Mutating a minibinder against ribosomal protein uL11z

The starting design is a helical minibinder of 86 residues that rests mainly through its first and third helices on the large ribosomal subunit protein uL11z. All structures and binding effects here are computed, not measured, and may be mistaken.

Target sequence: MPPKLDPSQIVDVYVRVTGGEVGAASSLAPKIGPLGLAPKKIGEDIAKETAKEWKGLRVTVKLTVQNRQAKVTVVPSAAALVIKALKEPERDRKKVKNIKHNGNISFDDVTEIARIMRPRSIAKELSGTVREILGTCVSVGCTVDGKDPKDIQQEIQDGEVEIPEN

Starting binder: GRRLSPEQELRLQEIYSIYYRNPSGAREEFARKYPGELSPEQRAAFDAFVRVDRLFEFGDPEAAQRLREEYRRSDNPEVRALPRLF

The predicted pose of the binder on its target:
């Protein structure tokens, strides 16, 4: 017999969903049934949590399970974070001028996204994760500081761009 | 068509969970926790999952979906049984 789980232990379970959709219940049962969670209710909670900002987008959800309850946290993909950075207007800065939303983000934005994605990256150093996010920018079709992301990837590889270690 | 035993399914689910927490060290962490538990077919399935997941997380989610669909034609039943993305 496998040992019973201690309900007081915190367990993270990751699932893939399309934002706002309830159709994940059958794929949830093997993952969360042993933890004492009801797959139908959790599927509804996931759909609710992902409906506002992530509707129709493919995202990962982290279920933090303790005492037969789950907290739902959305874990966006790098593409989702890049797209969100392309859409957000400049706030709280002294930039009162118009903003170009023609598929350009700053290198600082790339670095911040890399820090967010660091736990999901297989790179050993932040610079490797930054190169991954630049690859995401290629897939999305945006520029970074007005440059082709591939050019910046090469500059990092050549040592011409400093990346913080963290 | 799944051919996994319930115990094999739980083991595969565990390595996927370890991967989400520790992508670069997941195979080593799982091997320490469950020595000898992965068959060569399951190891190949884990590698296929990682390729799909990297496209999902860092690339193009539509490309990740297309790669998953290609894996449905794999000779390896563990790869064919990879979870649906959605």
């Amino acid at each position: 017999m496998p040992p019973k789980l201690d309900p007081s232990q915190i367990v993270d379970v990751y699932v893939r969903v399309t934002g706002g959709e309830v159709g994940a219940a059958s794929s949830l049962a093997p993952k969360i049934g042993p933890l004492g969670l009801a797959p139908k209710k959790i599927g509804e909670d996931i759909a609710k949590e992902t409906a506002k900002e992530w509707k129709g987008l493919r995202v990962t959800v982290k279920l933090t399970v303790q005492n037969r309850q789950a907290k739902v946290t959305v874990v966006p993909s790098a593409a989702a974070l890049v797209i969100k950075a392309l859409k957000e207007p400049e706030r709280d800065r002294k930039k009162v001028k118009n903003i170009k939303h023609n598929g350009n983000i700053s290198f600082d934005d790339v670095t911040e996204i890399a820090r967010i994605m660091r736990p999901r990256s297989i790179a050993k150093e932040l610079s490797g994760t930054v190169r991954e996010i630049l690859g995401t920018c290629v897939s999305v079709g945006c520029t970074v500081d007005g440059k082709d992301p591939k050019d910046i990837q090469q500059e990092i590889q050549d040592g011409e761009v400093e990346i913080p270690e963290n | 068509g799944r051919r996994l035993s319930p115990e094999q399914e739980l083991r595969l689910q565990e390595i996927y969970s370890i991967y989400y927490r520790n992508p670069s060290g997941a195979r080593e962490e799982f091997a320490r926790k469950y020595p000898g538990e992965l068959s060569p077919e399951q190891r190949a399935a884990f590698d296929a999952f990682v390729r799909v997941d990297r496209l999902f997380e860092f690339g193009d989610p539509e490309a990740a979906q297309r790669l998953r669909e290609e894996y449905r034609r794999s000779d390896n039943p563990e790869v064919r049984a990879l979870p649906r993305l959605f």

On binder helix 1, Gln13 meets target Lys31, and Tyr20 lies against target Tyr14 and Arg120. On helix 3, Asp53 and Glu57 form salt bridges with target Arg16, and Glu57 also pairs with target Arg120. Binder Phe56 leans on target Arg58 and Val59, while binder Phe58 nestles against target Met117 and Ile133. Each candidate is made from the best design so far, called the template.

Could Y20I cost the binder some of its grip on the target? No, the predicted grip stays about as before, and the template is kept. Isoleucine still touches target Tyr14 but gives up tyrosine's hydrogen bond to target Arg16 and contact with Arg120, suggesting that these add little in this design.

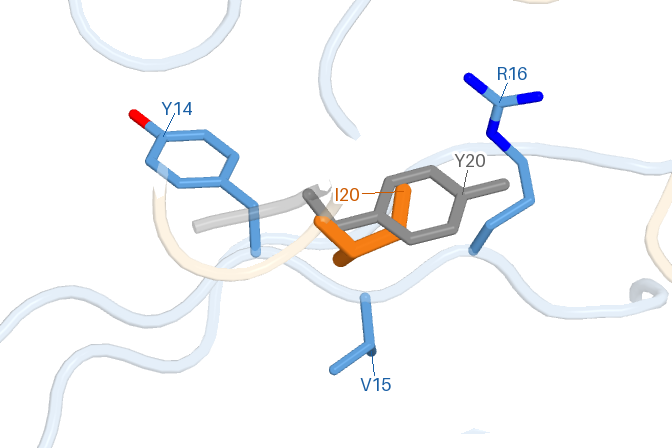
Y20I, with the old binder laid onto the new pose, shows the old side chain in gray, the new in orange and target Tyr14, Val15 and Arg16 in blue. In every panel, a dashed line is a polar contact in that particular model; the text follows the consensus of the predictions, so the two can differ.

Is binding worse or better with Q13F? Neither; predicted binding is essentially unchanged, so Gln13 stays. Phenylalanine lies against target Lys31 without glutamine's hydrogen bond to its backbone, and binder Glu57 loses its salt bridge with target Arg120. Nonpolar contact along the lysine may offset these losses.

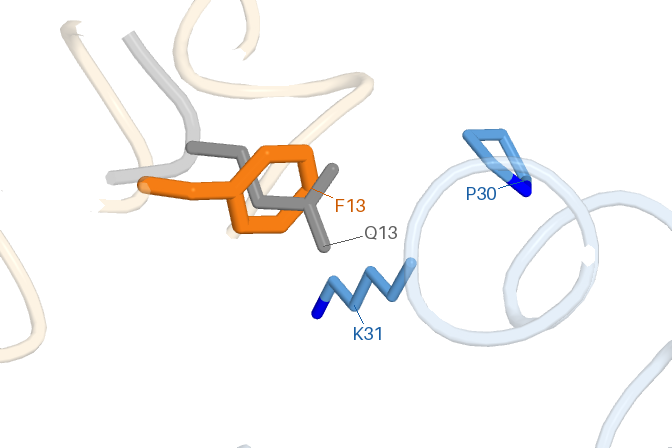
Q13F beside target Pro30 and Lys31.

I need a binder at least as good as the template. Does the Y20L candidate clear that bar? Yes, it roughly matches the template in prediction, without replacing it. Leucine only grazes target Arg16 and Arg120 and no longer rests on Tyr14, again suggesting that the tyrosine is dispensable here.

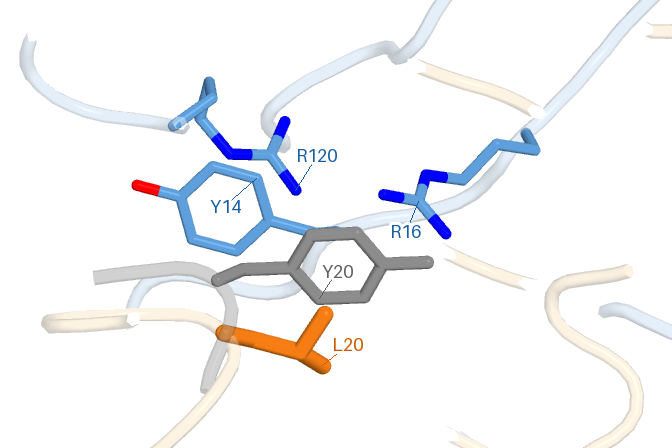
Y20L with target Tyr14, Arg16 and Arg120.

Should Y20L with F56L be considered a downgrade? Yes, a predicted downgrade. The candidate cannot be placed reliably on the target, so its contacts are unknown. Since Y20L alone is tolerated, suspicion falls on losing binder Phe56, whose broad ring covers target Arg16, Arg58, Val59 and Ser77.

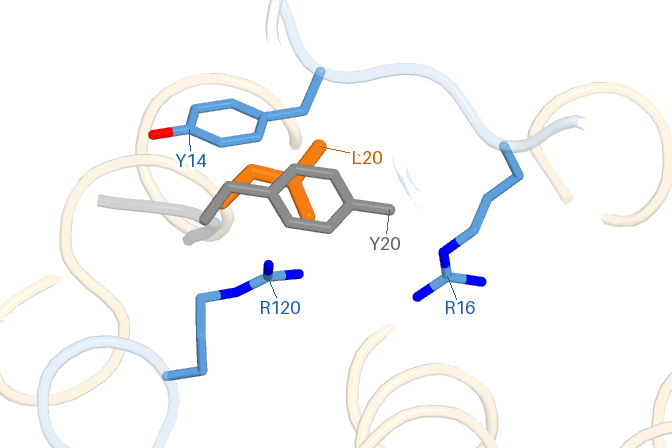
Y20L, with the candidate laid onto the earlier pose, near target Tyr14, Arg16 and Arg120.

Does R21V weaken or strengthen the binder's grip? It weakens the modelled grip and leaves the pose uncertain. Binder Arg21 only brushes target Pro119, so contacts do not explain the loss. Valine is a poor helix former and might unsettle helix 1.

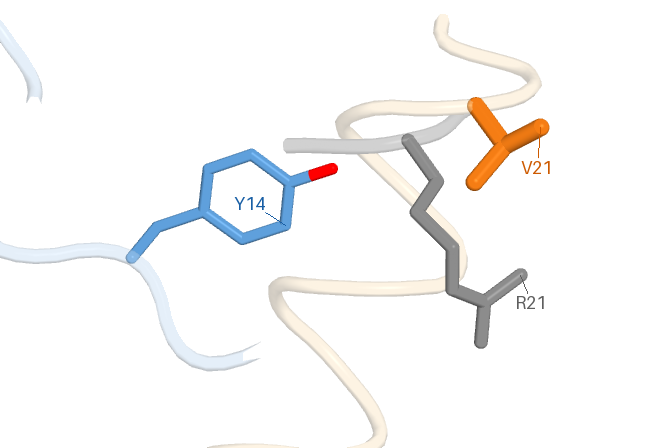
R21V with target Tyr14.

Could R54L with F86R cost the binder some grip? Yes, the predicted grip loosens greatly, and no dependable pose emerges. In the template, binder Arg54 touches target Ile122 and pairs with Glu132, while binder Phe86 rests on target Arg16. Removing a salt bridge or bringing positive charge near an arginine could each hurt, but their effects cannot be separated.

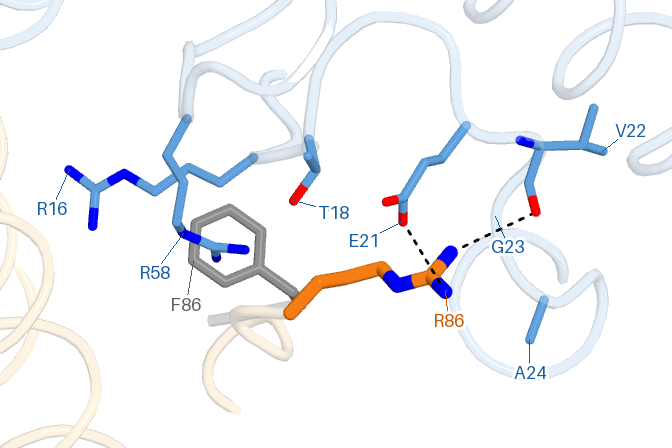
F86R amid target residues including Arg16, Thr18, Glu21 and Arg58.

Is binding worse or better with D53E? Far better in prediction, and this candidate becomes the template. Both acids form a salt bridge with target Arg16, but glutamate is one carbon longer. The extra reach may allow a more comfortable pairing, although contacts alone do not explain so large a gain. It comes even as binder Glu57 loses its salt bridge with target Arg16 and its hydrogen bond to Thr60.

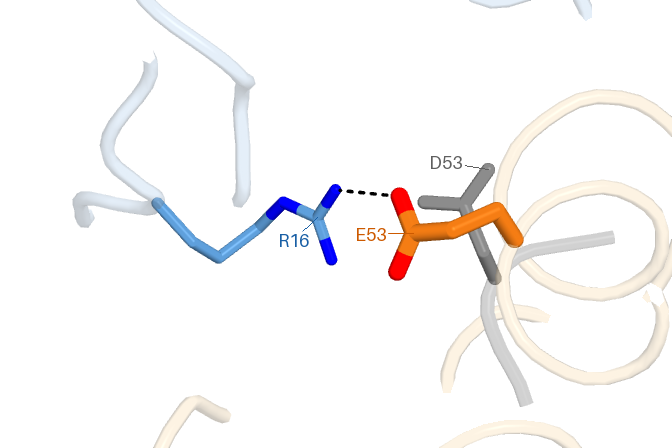
D53E beside target Arg16.

Does Y20L with E69Y at least match the new template? No, it is predicted to fall far short. Binder Tyr20 now touches target Tyr14, Thr60, Val75 and Arg120, with hydrogen bonds to Arg16 and Arg120; leucine keeps only the Tyr14 contact. Binder position 69 has no lasting target contact with either side chain. Tyr20 may matter more in this template, or E69Y may disturb the binder itself.

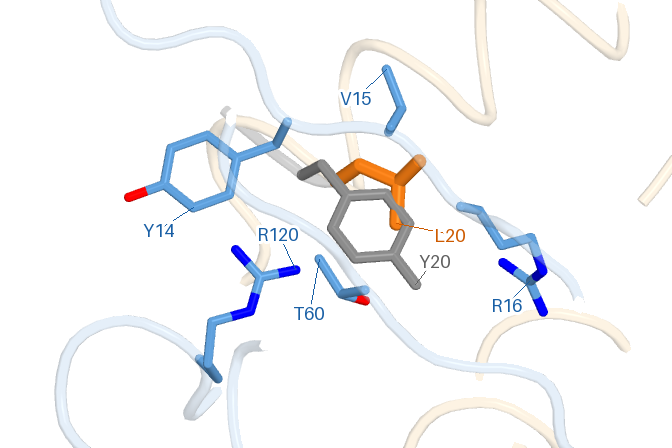
Y20L, with the old binder laid onto the new pose, near target Tyr14, Arg16, Thr60 and Arg120.

Is Y20Q with F58Y a downgrade from the template? Yes, computed binding is worse. Glutamine retains only target Tyr14, which binder Gln13 now also touches. Binder Tyr58 keeps the backbone hydrogen bond to target Thr136 but loses Arg120 and Ser121. Its hydroxyl may fit poorly in this partly nonpolar pocket, though either mutation could be responsible.

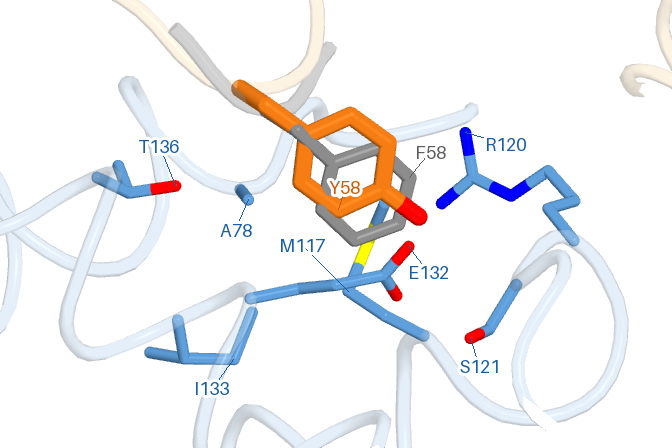
F58Y among target residues including Met117, Arg120, Ser121 and Ile133.

Does E9W with Q13K weaken or strengthen the grip? The pair strengthens the predicted grip, and both mutations join Glu53 in the template. Where binder Glu9 touches only target Pro30, tryptophan spreads over target Val13 and Ile32 through Leu35, and hydrogen bonds to the Pro30 backbone. Binder Lys13 replaces glancing contacts with packing against target Val13 and hydrogen bonds to the backbones of Tyr14 and Lys31. Binder Pro6 and Leu10 also gain contacts, while Tyr20 loses its hydrogen bond to target Arg16. Covering nonpolar surface and satisfying backbone carbonyls plausibly both help, but the credit belongs to the pair.

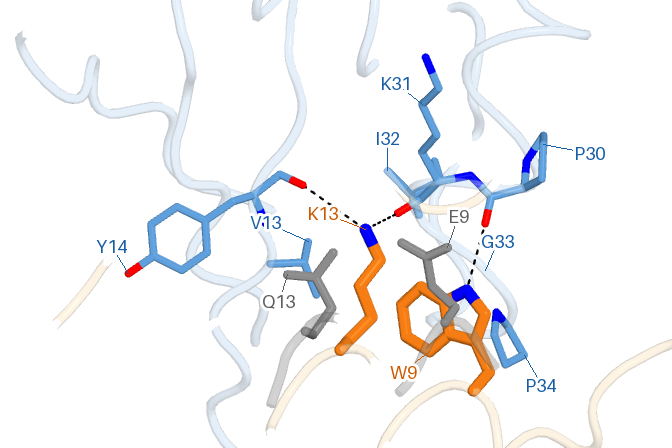
E9W and Q13K, with the old binder laid onto the new pose, beside target Val13, Tyr14 and Pro30 through Pro34.

Could E53D with R84E cost the binder some grip? Yes, the modelled grip loosens sharply. Binder Asp53 pairs with target Arg120 as well as Arg16, but binder Trp9 loses target Val13 and Ile32. Binder position 84 skims target Pro30 and Lys31 either way. Undoing the earlier gain at position 53 is a likely cause, though R84E may contribute.

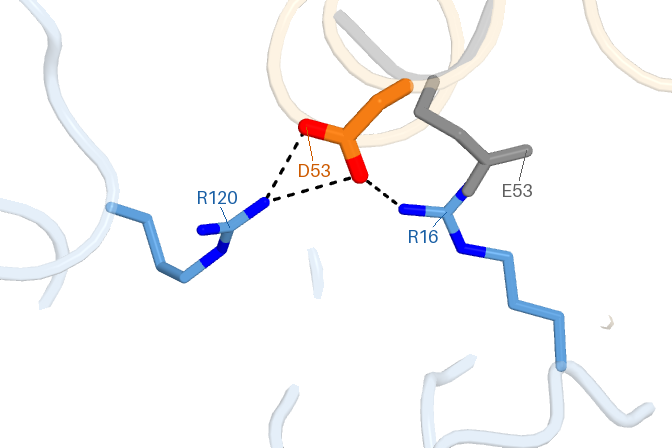
E53D with target Arg16 and Arg120.

Is binding worse or better with R54K and E57Y? It is predicted to be far worse. Binder Lys54 sits more fully against target Ile122 than arginine does. Binder Tyr57 hydrogen bonds to target Thr60 and touches Met117 and Arg120, but cannot keep glutamate's salt bridge with that arginine. The pose shifts and helix 1 sheds contacts, so the lost charge may have helped position the binder.

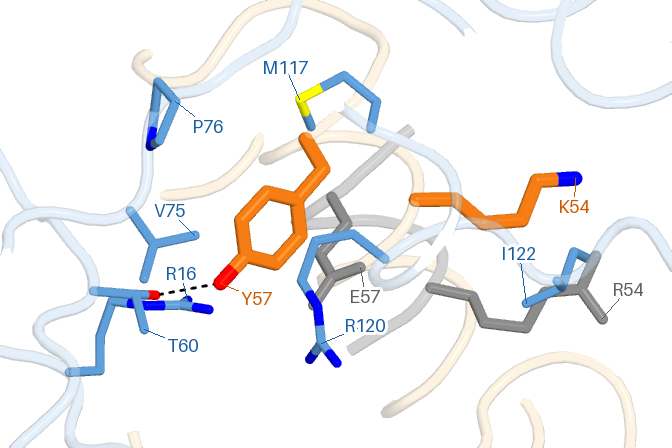
E57Y and R54K with target residues including Thr60, Met117, Arg120 and Ile122.

Does R68F clear the bar set by the template? No, its expected binding falls far short. Binder Arg68 sits near the similarly charged target Lys31, whereas phenylalanine makes only faint contact with target Arg16. Binder Pro6 and Trp9 lose contacts, which may outweigh any relief from repulsion.

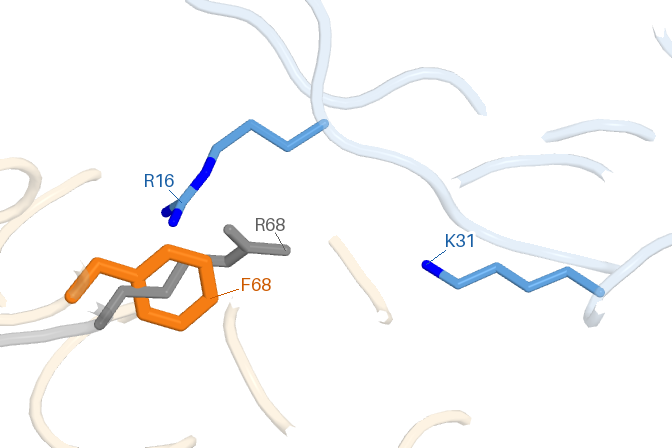
R68F with target Arg16 and Lys31.

Should K13F be considered a downgrade? Yes, a large predicted downgrade. Phenylalanine merely grazes target Lys31 and cannot make lysine's hydrogen bonds to the target backbone, and binder Trp9 loses its bond to target Pro30. Since phenylalanine earlier matched glutamine here, the drop probably reflects what lysine supplies alongside Trp9.

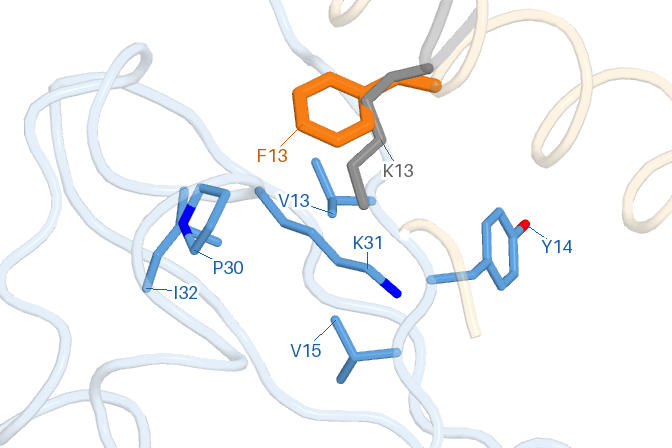
K13F near target residues including Val13, Tyr14, Pro30 and Lys31.

Does F86L weaken or strengthen the grip? It weakens the computed grip. The backbone of binder Phe86 hydrogen bonds to that of target Arg16, while leucine just brushes target Arg16 and Lys31. Binder Pro6 and Trp9 also lose contacts. The ring may help hold the binder's tail where its backbone can pair.

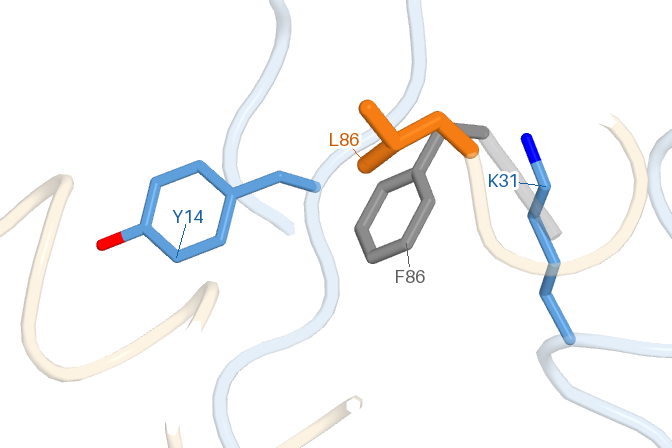
F86L with target Tyr14 and Lys31.

Could L10F with D60H cost the binder some grip? Yes, the predicted grip is much looser. Binder Leu10 fits against target Leu5 and Val11, but phenylalanine meets target Pro3 instead, and neighbouring binder Trp9 loses contacts. Binder His60 engages target Ser139 more fully than aspartate does. The bulkier ring at position 10 may disrupt the seating of helix 1, although neither mutation is tested alone.

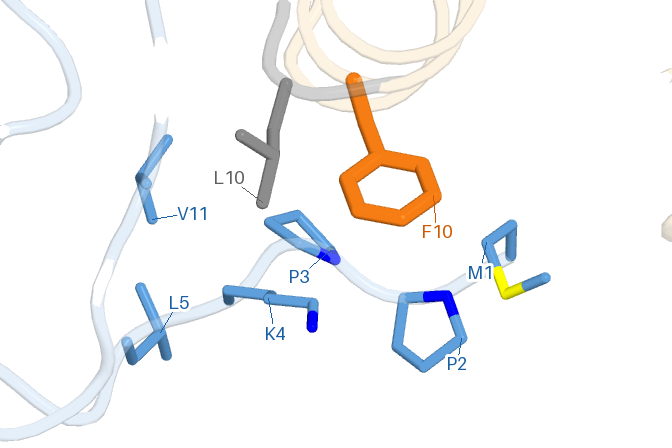
L10F beside target Met1 through Leu5 and Val11.

Is K13D with F58Y at least as good as the template? No, it falls far short in prediction. Binder Asp13 gains a salt bridge with target Lys31 but cannot donate lysine's hydrogen bonds, and binder Trp9 loses part of its hold. Binder Tyr58 loses target Arg120 and Ile133. Both mutations plausibly contribute, and the template stays.

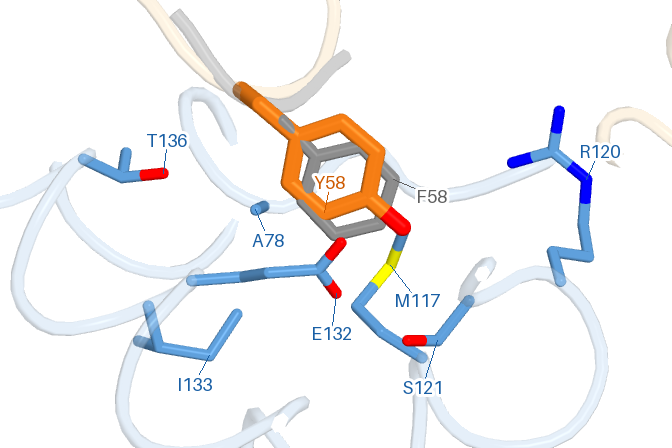
F58Y with target residues including Ala78, Met117, Arg120 and Ile133.

The best design carries E9W, Q13K and D53E. Its interface is modelled with confidence, and it is predicted to bind far better than the starting design.

Final binder: GRRLSPEQWLRLKEIYSIYYRNPSGAREEFARKYPGELSPEQRAAFDAFVRVERLFEFGDPEAAQRLREEYRRSDNPEVRALPRLF

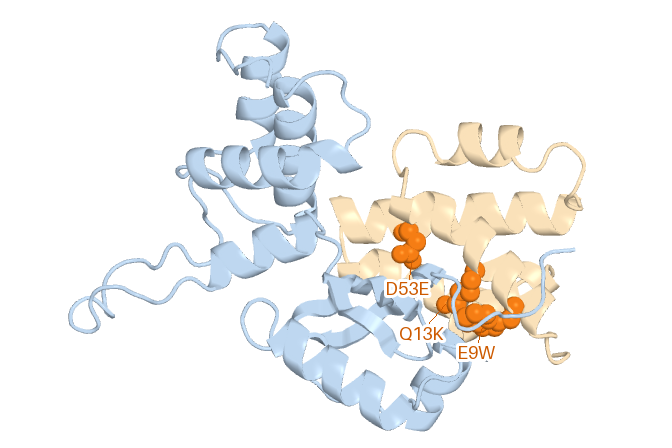
The final complex, with the target pale blue, the binder pale orange and side chains that differ from the start as orange spheres.

On binder helix 3, the predictions most clearly favor glutamate over aspartate at position 53, facing target Arg16. Paired mutations more tentatively support keeping binder Glu57 for target Arg120, Phe56 for the surface around target Val59, and Phe58 for the pocket at target Met117 and Ile133.

On helix 1, they favor a large aromatic at position 9 over target Ile32 through Leu35, together with a long hydrogen bond donor, lysine, at position 13 to reach the target backbone. Binder Leu10 and Tyr20 appear worth keeping, although position 20 accepts isoleucine or leucine in the starting design.

The predictions disfavor replacing binder Lys13 with a ring or, less certainly, an acid, as well as shrinking Phe86 or making Arg21 or Arg68 nonpolar. A new salt bridge or a removed repulsion is no assurance of better predicted binding when Trp9 loses contact with its nonpolar patch on the target.